# Substitutions in a minibinder against a YbgC/FadM thioesterase

The target was a YbgC/FadM family acyl-CoA thioesterase from a Myxococcales bacterium: MSGAFRSRRSSHAVRVRYADTDQAAVVHHAAYLAFLEAARIEHFRAHGFDYAAFEAATRTGLPVVELRVRYRSPARFDDALEVETSTAAVTRFSMWIEGTVRRGHVVLVESKVRLACVDMGTERPSRLPRELLDACLEPGWEL

The starting binder had 65 residues: VVVPLHQLEAVAERAVRELERRGLKSLVYRARVEADGRERPITVRAEADRGTIEVEVEGLAPDIQ

A model of the two together, with the target as the first chain:
């Protein structure tokens, strides 16, 4: 890994609802991305970064600027899923967040999203907030 | 202006459906997404390999890269 850091890790439980599935009770692909987004927001919150409050207070967004997703096996209605979140790579200006959807020890979906920090008014990039880095990385990180 | 995540998700889902519908092993295309009255270019890559489907969507905010 470039830079000196260790990622924090979190897990977020999801029970598949009918609303998450298509007509065959199989989870549609967009639902996984929603599970991963929710888990990412809770991952930030677990160590003190409230994404919604940050956006409102600073007029600075953390858009997803790149998305990679791998669909390995489907989930079905009423499956109990674990969504794991961690940081795969980070610079001063962007970070890759990994997400994994599991049923038991079976990996169903893997994702990476790249977040950047952008002033919403000017659309100019800015450095990732220190608060976000502290929430995602174990203490002692250096970039 | 930031492109909403749901637009990225919709693009990824369409790519998966198109890959499956056409029986393709891979799909690469450029598209544009509208965000807050502006069009942003994107590149979409989708591949199917041994039962796994992989999708990449990138290039949504070129001045951030």
């Amino acid at each position: 890994m470039s830079g000196a850091f260790r990622s924090r890790r979190s897990s977020h439980a999801v029970r598949v609802r009918y609303a998450d599935t298509d007509q065959a009770a199989v989870v549609h692909h967009a639902a996984y991305l929603a599970f991963l987004e929710a888990a990412r927001i809770e991952h930030f919150r677990a160590h003190g970064f409230d994404y919604a409050a940050f956006e409102a207070a600073t007029r600075t967004g953390l858009p997803v600027v790149e998305l990679r997703v791998r669909y390995r096996s489907p989930a079905r209605f009423d499956d109990a899923l674990e969504v794991e979140t961690s940081t795969a790579a980070v610079t001063r200006f962007s970070m890759w967040i990994e997400g994994t959807v599991r049923r038991g020890h079976v990996v169903l979906v893997e994702s990476k999203v790249r977040l950047a920090c952008v002033d919403m008014g000017t659309e100019r990039p800015s450095r990732l907030p220190r608060e976000l880095l502290d929430a995602c990385l174990e203490p002692g990180w250096e970039l | 202006v930031v492109v909403p995540l749901h637009q990225l998700e919709a693009v990824a889902e369409r790519a998966v459906r198109e890959l499956e519908r056409r029986g393709l092993k891979s799909l690469v295309y450029r598209a544009r997404v509208e965000a807050d009255g502006r069009e942003r270019p994107i590149t979409v890559r989708a591949e199917a390999d041994r039962g796994t489907i992989e999708v990449e969507v990138e290039g949504l905010a070129p001045d951030i890269q």

The site centred on a target strand running from V65 to Y71. The binder's fourth strand lay alongside it, with binder I53, V55 and V57 making backbone hydrogen bonds to target Y71, V69 and L67. The binder's helix rested against target H29, A30, L33 and V64, and its N-terminal loop reached target P63 and E123.

All structures and binding outcomes here are predictions, with no measurements behind them. Each step modified the parent sequence, meaning the best design up to that point.

## 1. R40Q

Binder R40, on the third strand, formed a salt bridge with target E123. The prediction for R40Q suggested poorer binding, and the parent sequence was kept. Glutamine made no lasting contact with the target, so the lost charge pair probably explains the decline.

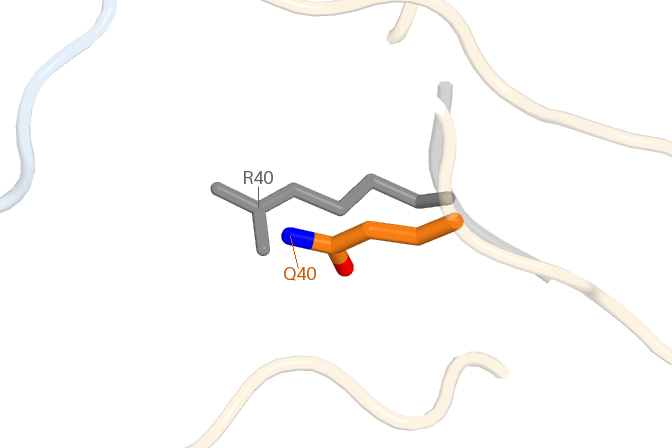
R40Q, with the old side chain gray and the new one orange; target residues, blue in other close-ups, are too distant to be drawn. Dashes in these pictures mark polar contacts in a single prediction; the discussion ignores those that don't recur across predictions.

## 2. E9W and V57A

Binder E9, in the helix, lay against target L33, while binder V57 paired with the backbone of target L67. Together the substitutions were predicted to make the binder bind worse, and both were dropped. The variant could not be placed reliably. Tryptophan may have crowded the interface, or alanine, a poorer strand former than valine, may have loosened the pairing.

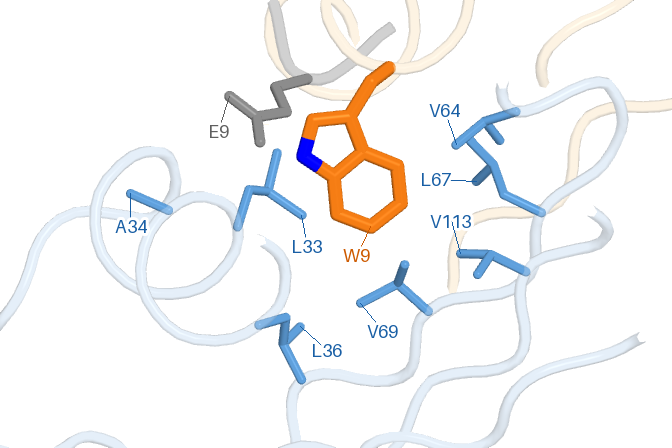
E9W among target residues including L33, V64 and L67.

## 3. D49E and G51N

Binder D49, on the third strand, had no regular target contact, and G51 in the following loop only grazed target Y71 and R72. The pair hurt predicted binding and was discarded. No dependable pose emerged. One possibility is that the loop needed glycine's backbone freedom.

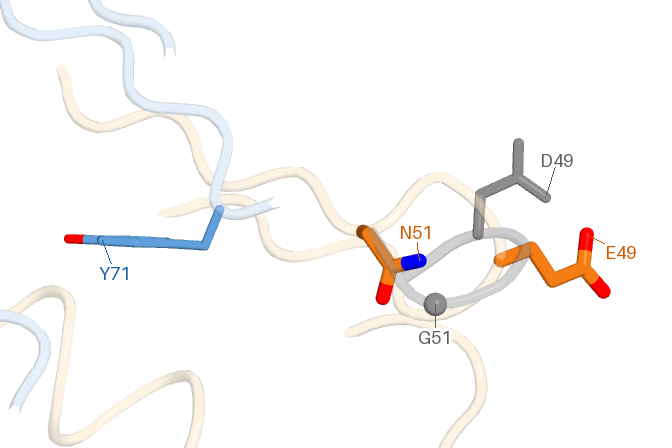
G51N and D49E, shown with target Y71.

## 4. L8Y

Binder L8, in the helix, rested on target V64. The L8Y variant was computed to perform about on par with the parent sequence, which stayed in place. Tyrosine touched target V64 and L67 and hydrogen-bonded to the V64 backbone. The cost of burying a polar hydroxyl may have offset these additions.

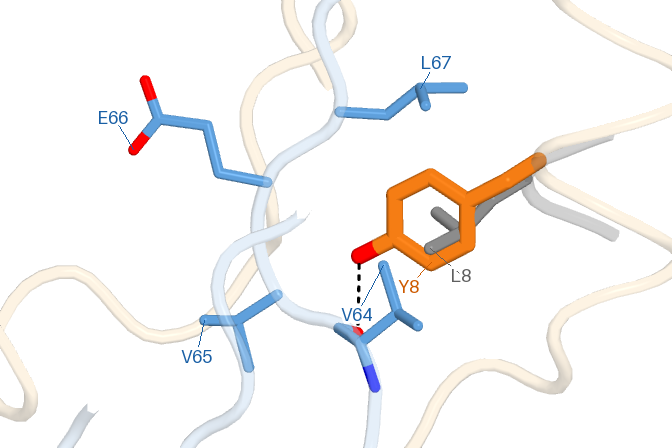
L8Y beside target V64, V65, E66 and L67.

## 5. E54P

Binder E54, within the pairing strand, made a salt bridge to target R70. By the model's reckoning, E54P gave a far weaker binder, and it was rejected. The bound arrangement became uncertain. Proline removes the charge, lacks a backbone NH and fits poorly within strands, so it likely disturbed the sheet as well as the salt bridge.

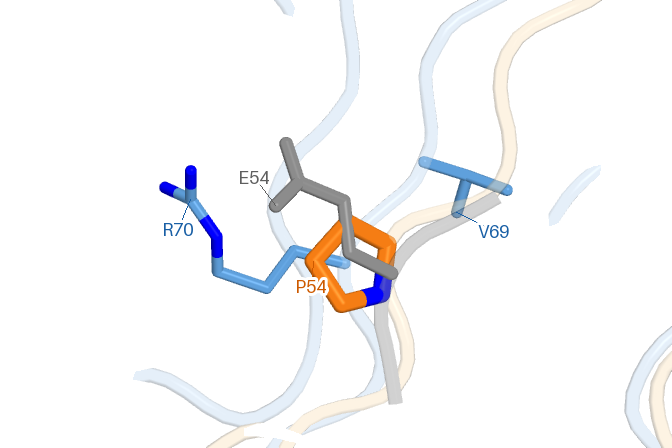
E54P with target V69 and R70.

## 6. A35V and E58S

Binder A35, on the second strand, made no steady contact, whereas E58 on the pairing strand pressed against the similarly charged target E66. The calculation suggested better binding, and this variant became the parent sequence.

Binder V35 remained out of contact, and S58 merely brushed target V65 and E66. Elsewhere, binder L60 met target V64, and binder E13 and I64 gained hydrogen bonds to target H29 and R114, respectively. Relief of charge repulsion is a plausible cause, although valine may also have steadied its own strand.

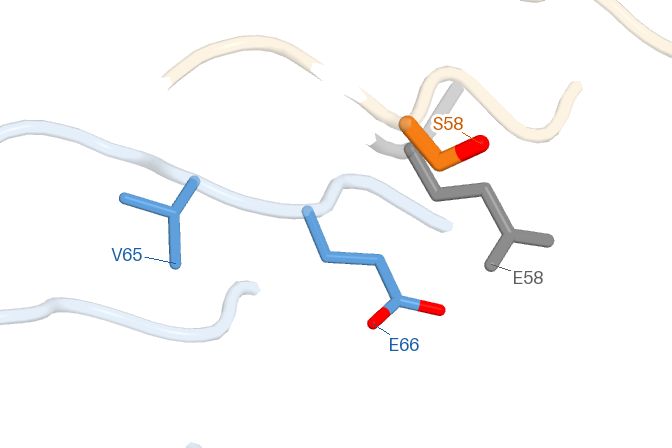
E58S near target V65 and E66.

## 7. H6Y

Binder H6, in the N-terminal loop, had no consistent partner on the target. H6Y was predicted to make the design bind far better and was carried forward.

Tyrosine settled against target P63, and the pose shifted. Binder L5 moved from target L33 to P63 and binder L8 reached target V65, while binder V1 and V2 lost their packing against target E123 and P63. Aromatic rings stack well on proline, which probably helped, though the rearrangement may have contributed too.

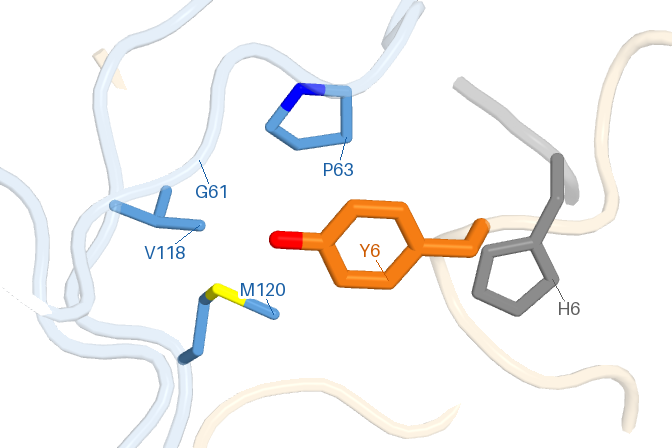
H6Y with target G61, P63, V118 and M120.

## 8. E13V and I53L

Binder E13, in the helix, touched target A30, and binder I53 both paired with and leaned on target Y71. The substitutions neither clearly helped nor hurt modelled binding and were not retained. Binder V13 covered target H29, A30 and L33, L53 preserved the contacts of I53, and binder L60 gained a backbone hydrogen bond to target R114. These contacts do not explain the lack of improvement.

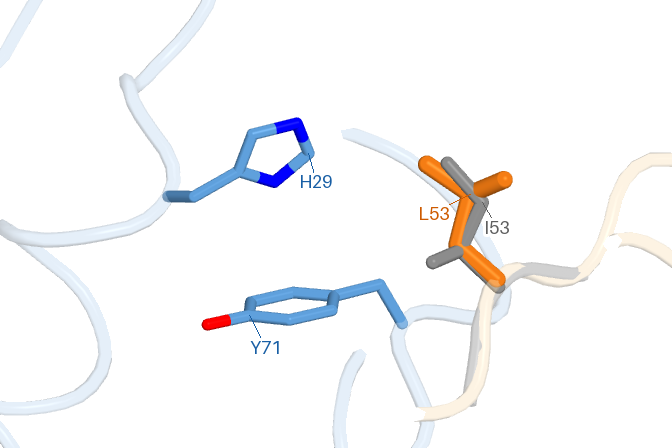
I53L with target H29 and Y71.

## 9. E9R and E34I

Binder E9 now lay on target V64, near the like charge of target E37. Binder E34, on the second strand, scarcely reached target E123. In the prediction, the variant performed far worse than the parent sequence and was set aside.

Binder R9 lay against target A30, L33 and A34, and I34 had no stable contact. The pose shifted, taking binder L5 and Y6 off target P63 and binder L8 off target V65. Losing that packing probably outweighed any relief of repulsion.

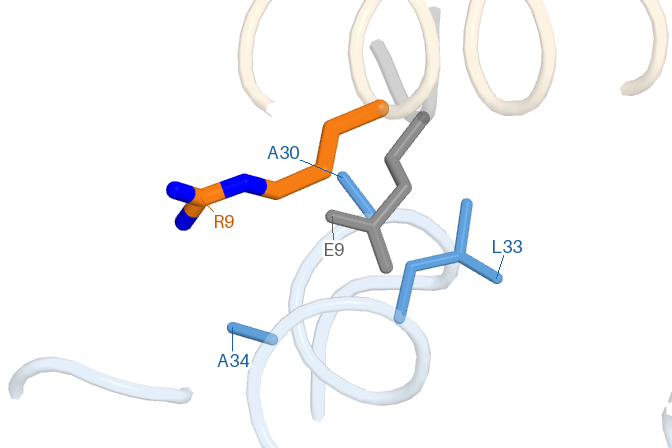
E9R with target A30, L33 and A34.

## 10. V16H and V55L

Binder V16, in the helix, touched target H29, while binder V55 paired with and packed against target V69. The model judged the variant a far weaker binder, so both valines stayed. No trustworthy pose was found. Histidine is larger and more polar than valine, and leucine favors strands less, so either could have been responsible.

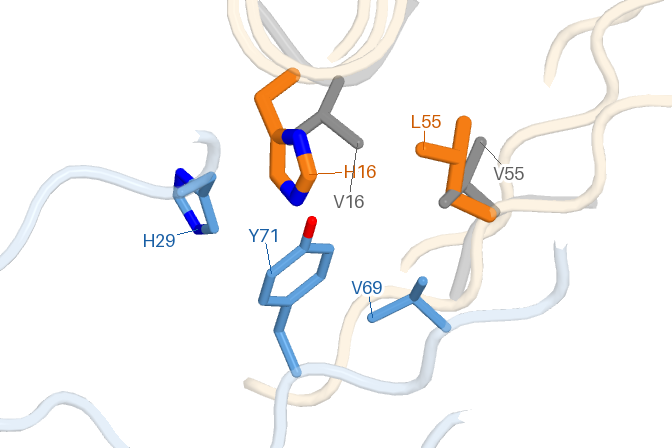
V55L and V16H with target H29, V69 and Y71.

## 11. E34L and I64F

Binder E34 only skimmed target E123, and I64, in the C-terminal loop, no longer held a steady contact. Modelling suggested better binding, and both substitutions joined the parent sequence.

Binder L34 stayed marginal, but F64 nestled against target V65, A116, V118 and P125, and binder L60 gained a backbone hydrogen bond to target R114. Covering this hydrophobic patch with a large ring is the likeliest explanation, although I64F was never tested alone.

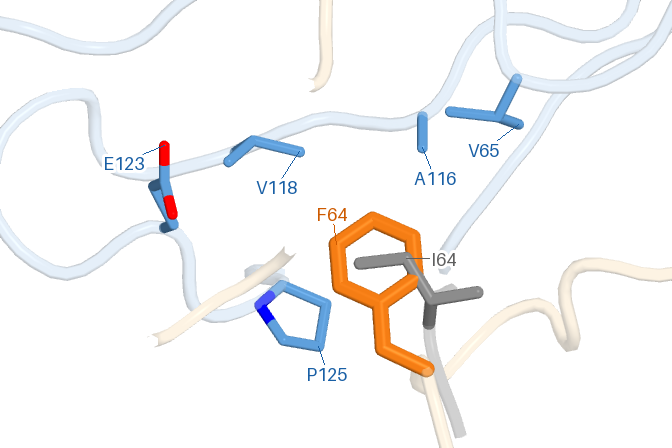
I64F with target V65, A116, V118, E123 and P125.

## 12. E9F and S58L

Binder E9 still sat on target V64 near E37, and binder S58 rested on target E66. The substitutions were predicted to worsen binding and were dropped.

Binder F9 contacted target L33, V64, L67 and V113, and binder L58 contacted target E66 and R68. New backbone hydrogen bonds formed to target E66, but those from binder D36 to target E123 and binder L60 to target R114 disappeared. That exchange, or placing leucine between charged residues, may have outweighed the extra packing.

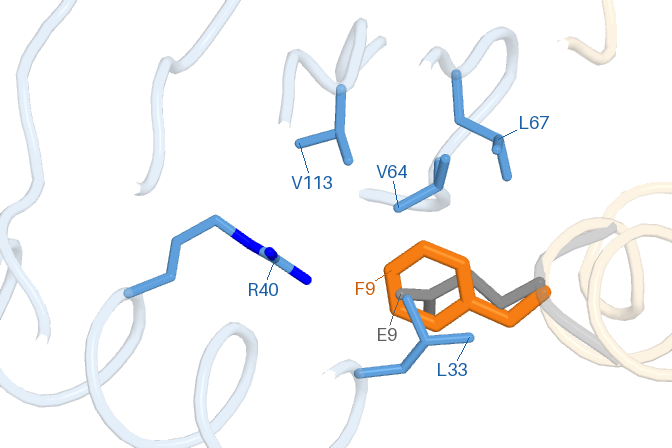
E9F with target L33, R40, V64, L67 and V113.

## 13. E13Q and V16A

On the binder helix, E13 touched target A30 and V16 touched target H29. This pair hurt computed binding, leaving the parent sequence unchanged.

Binder Q13 reached target H29, A30 and L33, binder A16 met target H29 and Y71, and binder E9 gained a salt bridge with target R40. However, binder V55 lost its packing on target V69, and binder L60 its hydrogen bond to target R114. A small resettling of the helix may have cost contacts elsewhere.

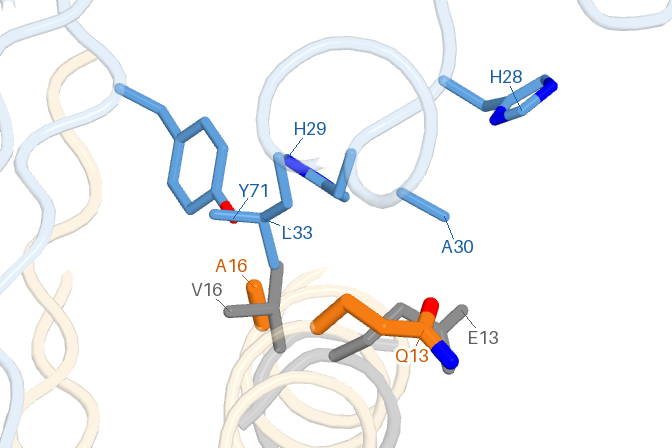
E13Q and V16A with target H28, H29, A30, L33 and Y71.

## 14. D36N and E56P

Binder D36, in a loop, made a backbone hydrogen bond to target E123 and a salt bridge with target R124. Binder E56, on the pairing strand, lay near the like charge of target E66. The variant was predicted to perform far worse than the parent sequence and was rejected. Its placement was unreliable. Proline may have disrupted the strand, as suspected in step 5, but removing the aspartate's charge could also have mattered.

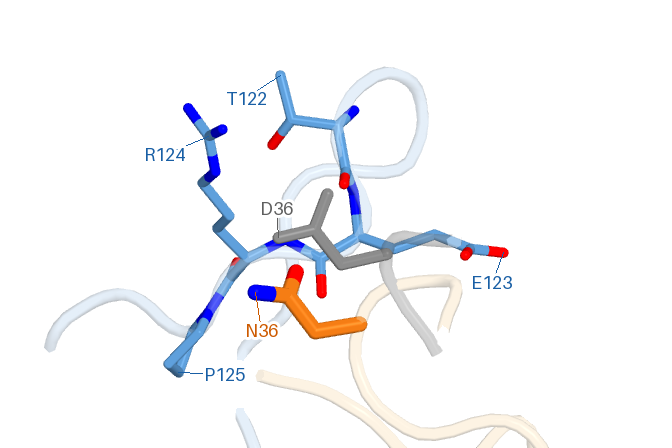
D36N with target T122, E123, R124 and P125.

## 15. V55I and P62D

Binder V55 paired with and touched target V69, while P62, in the C-terminal loop, grazed target F93, S94 and R114. By the model's reckoning, the variant bound about as well as the parent sequence, which was retained.

Binder I55 kept the pairing and also reached target L67, D62 made no lasting contact, and contacts around target E66 were reshuffled. Isoleucine shares valine's β-branching, which may explain why it was tolerated when the leucine variant in step 10 was not.

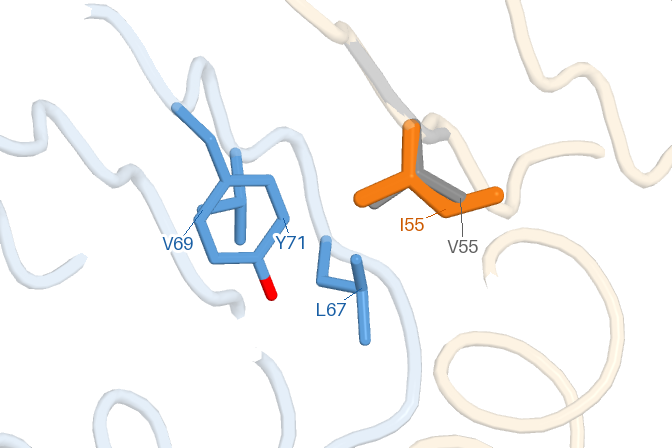
V55I with target L67, V69 and Y71.

## 16. E20D and L60F

Binder E20, in the helix, lightly touched target H29. Binder L60, in the C-terminal loop, lay on target V65 and made a backbone hydrogen bond to target R114. The prediction suggested poorer binding, and neither substitution was kept. The shorter D20 fell out of contact, while F60 stayed on target V65 but lost the hydrogen bond, perhaps because its ring displaced the loop.

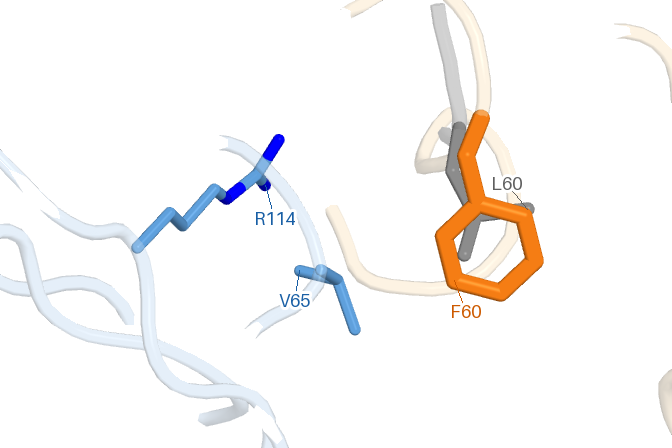
L60F with target V65 and R114.

## What the target wants from a binder

The best design came from step 11, carried H6Y, E34L, A35V, E58S and I64F, and was predicted to bind far better than the start, with a confidently modelled interface.

Its sequence was: VVVPLYQLEAVAERAVRELERRGLKSLVYRARVLVDGRERPITVRAEADRGTIEVEVSGLAPDFQ

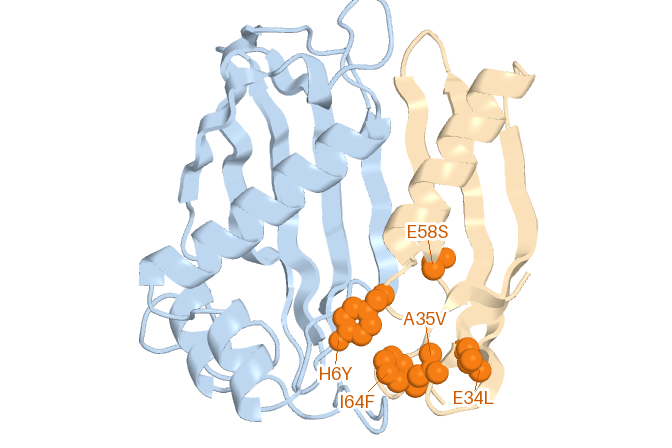
The final complex, with the target pale blue, the binder pale orange and side chains that differ from the start as orange spheres.

The predictions favor a binder strand paired through positions 53, 55 and 57 with target Y71, V69 and L67. Hydrophobic side chains suit these positions: isoleucine or leucine at 53, valine or isoleucine at 55, and valine at 57. Around this strand, they favor tyrosine at binder position 6 against target P63, the only gain traced to a single substitution. They probably also favor phenylalanine at 64 on the target's V65, A116, V118 and P125 patch, and a small neutral residue at 58 beside target E66. Binder V16 and L60 appear worth keeping, as do binder R40 and the acidic binder residues E54 and D36, which face target R70 and R124.

The predictions argue against proline in the pairing strand and against bulky residues at binder position 9, although the latter were always tested alongside another substitution. Added contacts alone were a poor guide, since several variants gained them while giving up existing ones and were predicted to bind less well.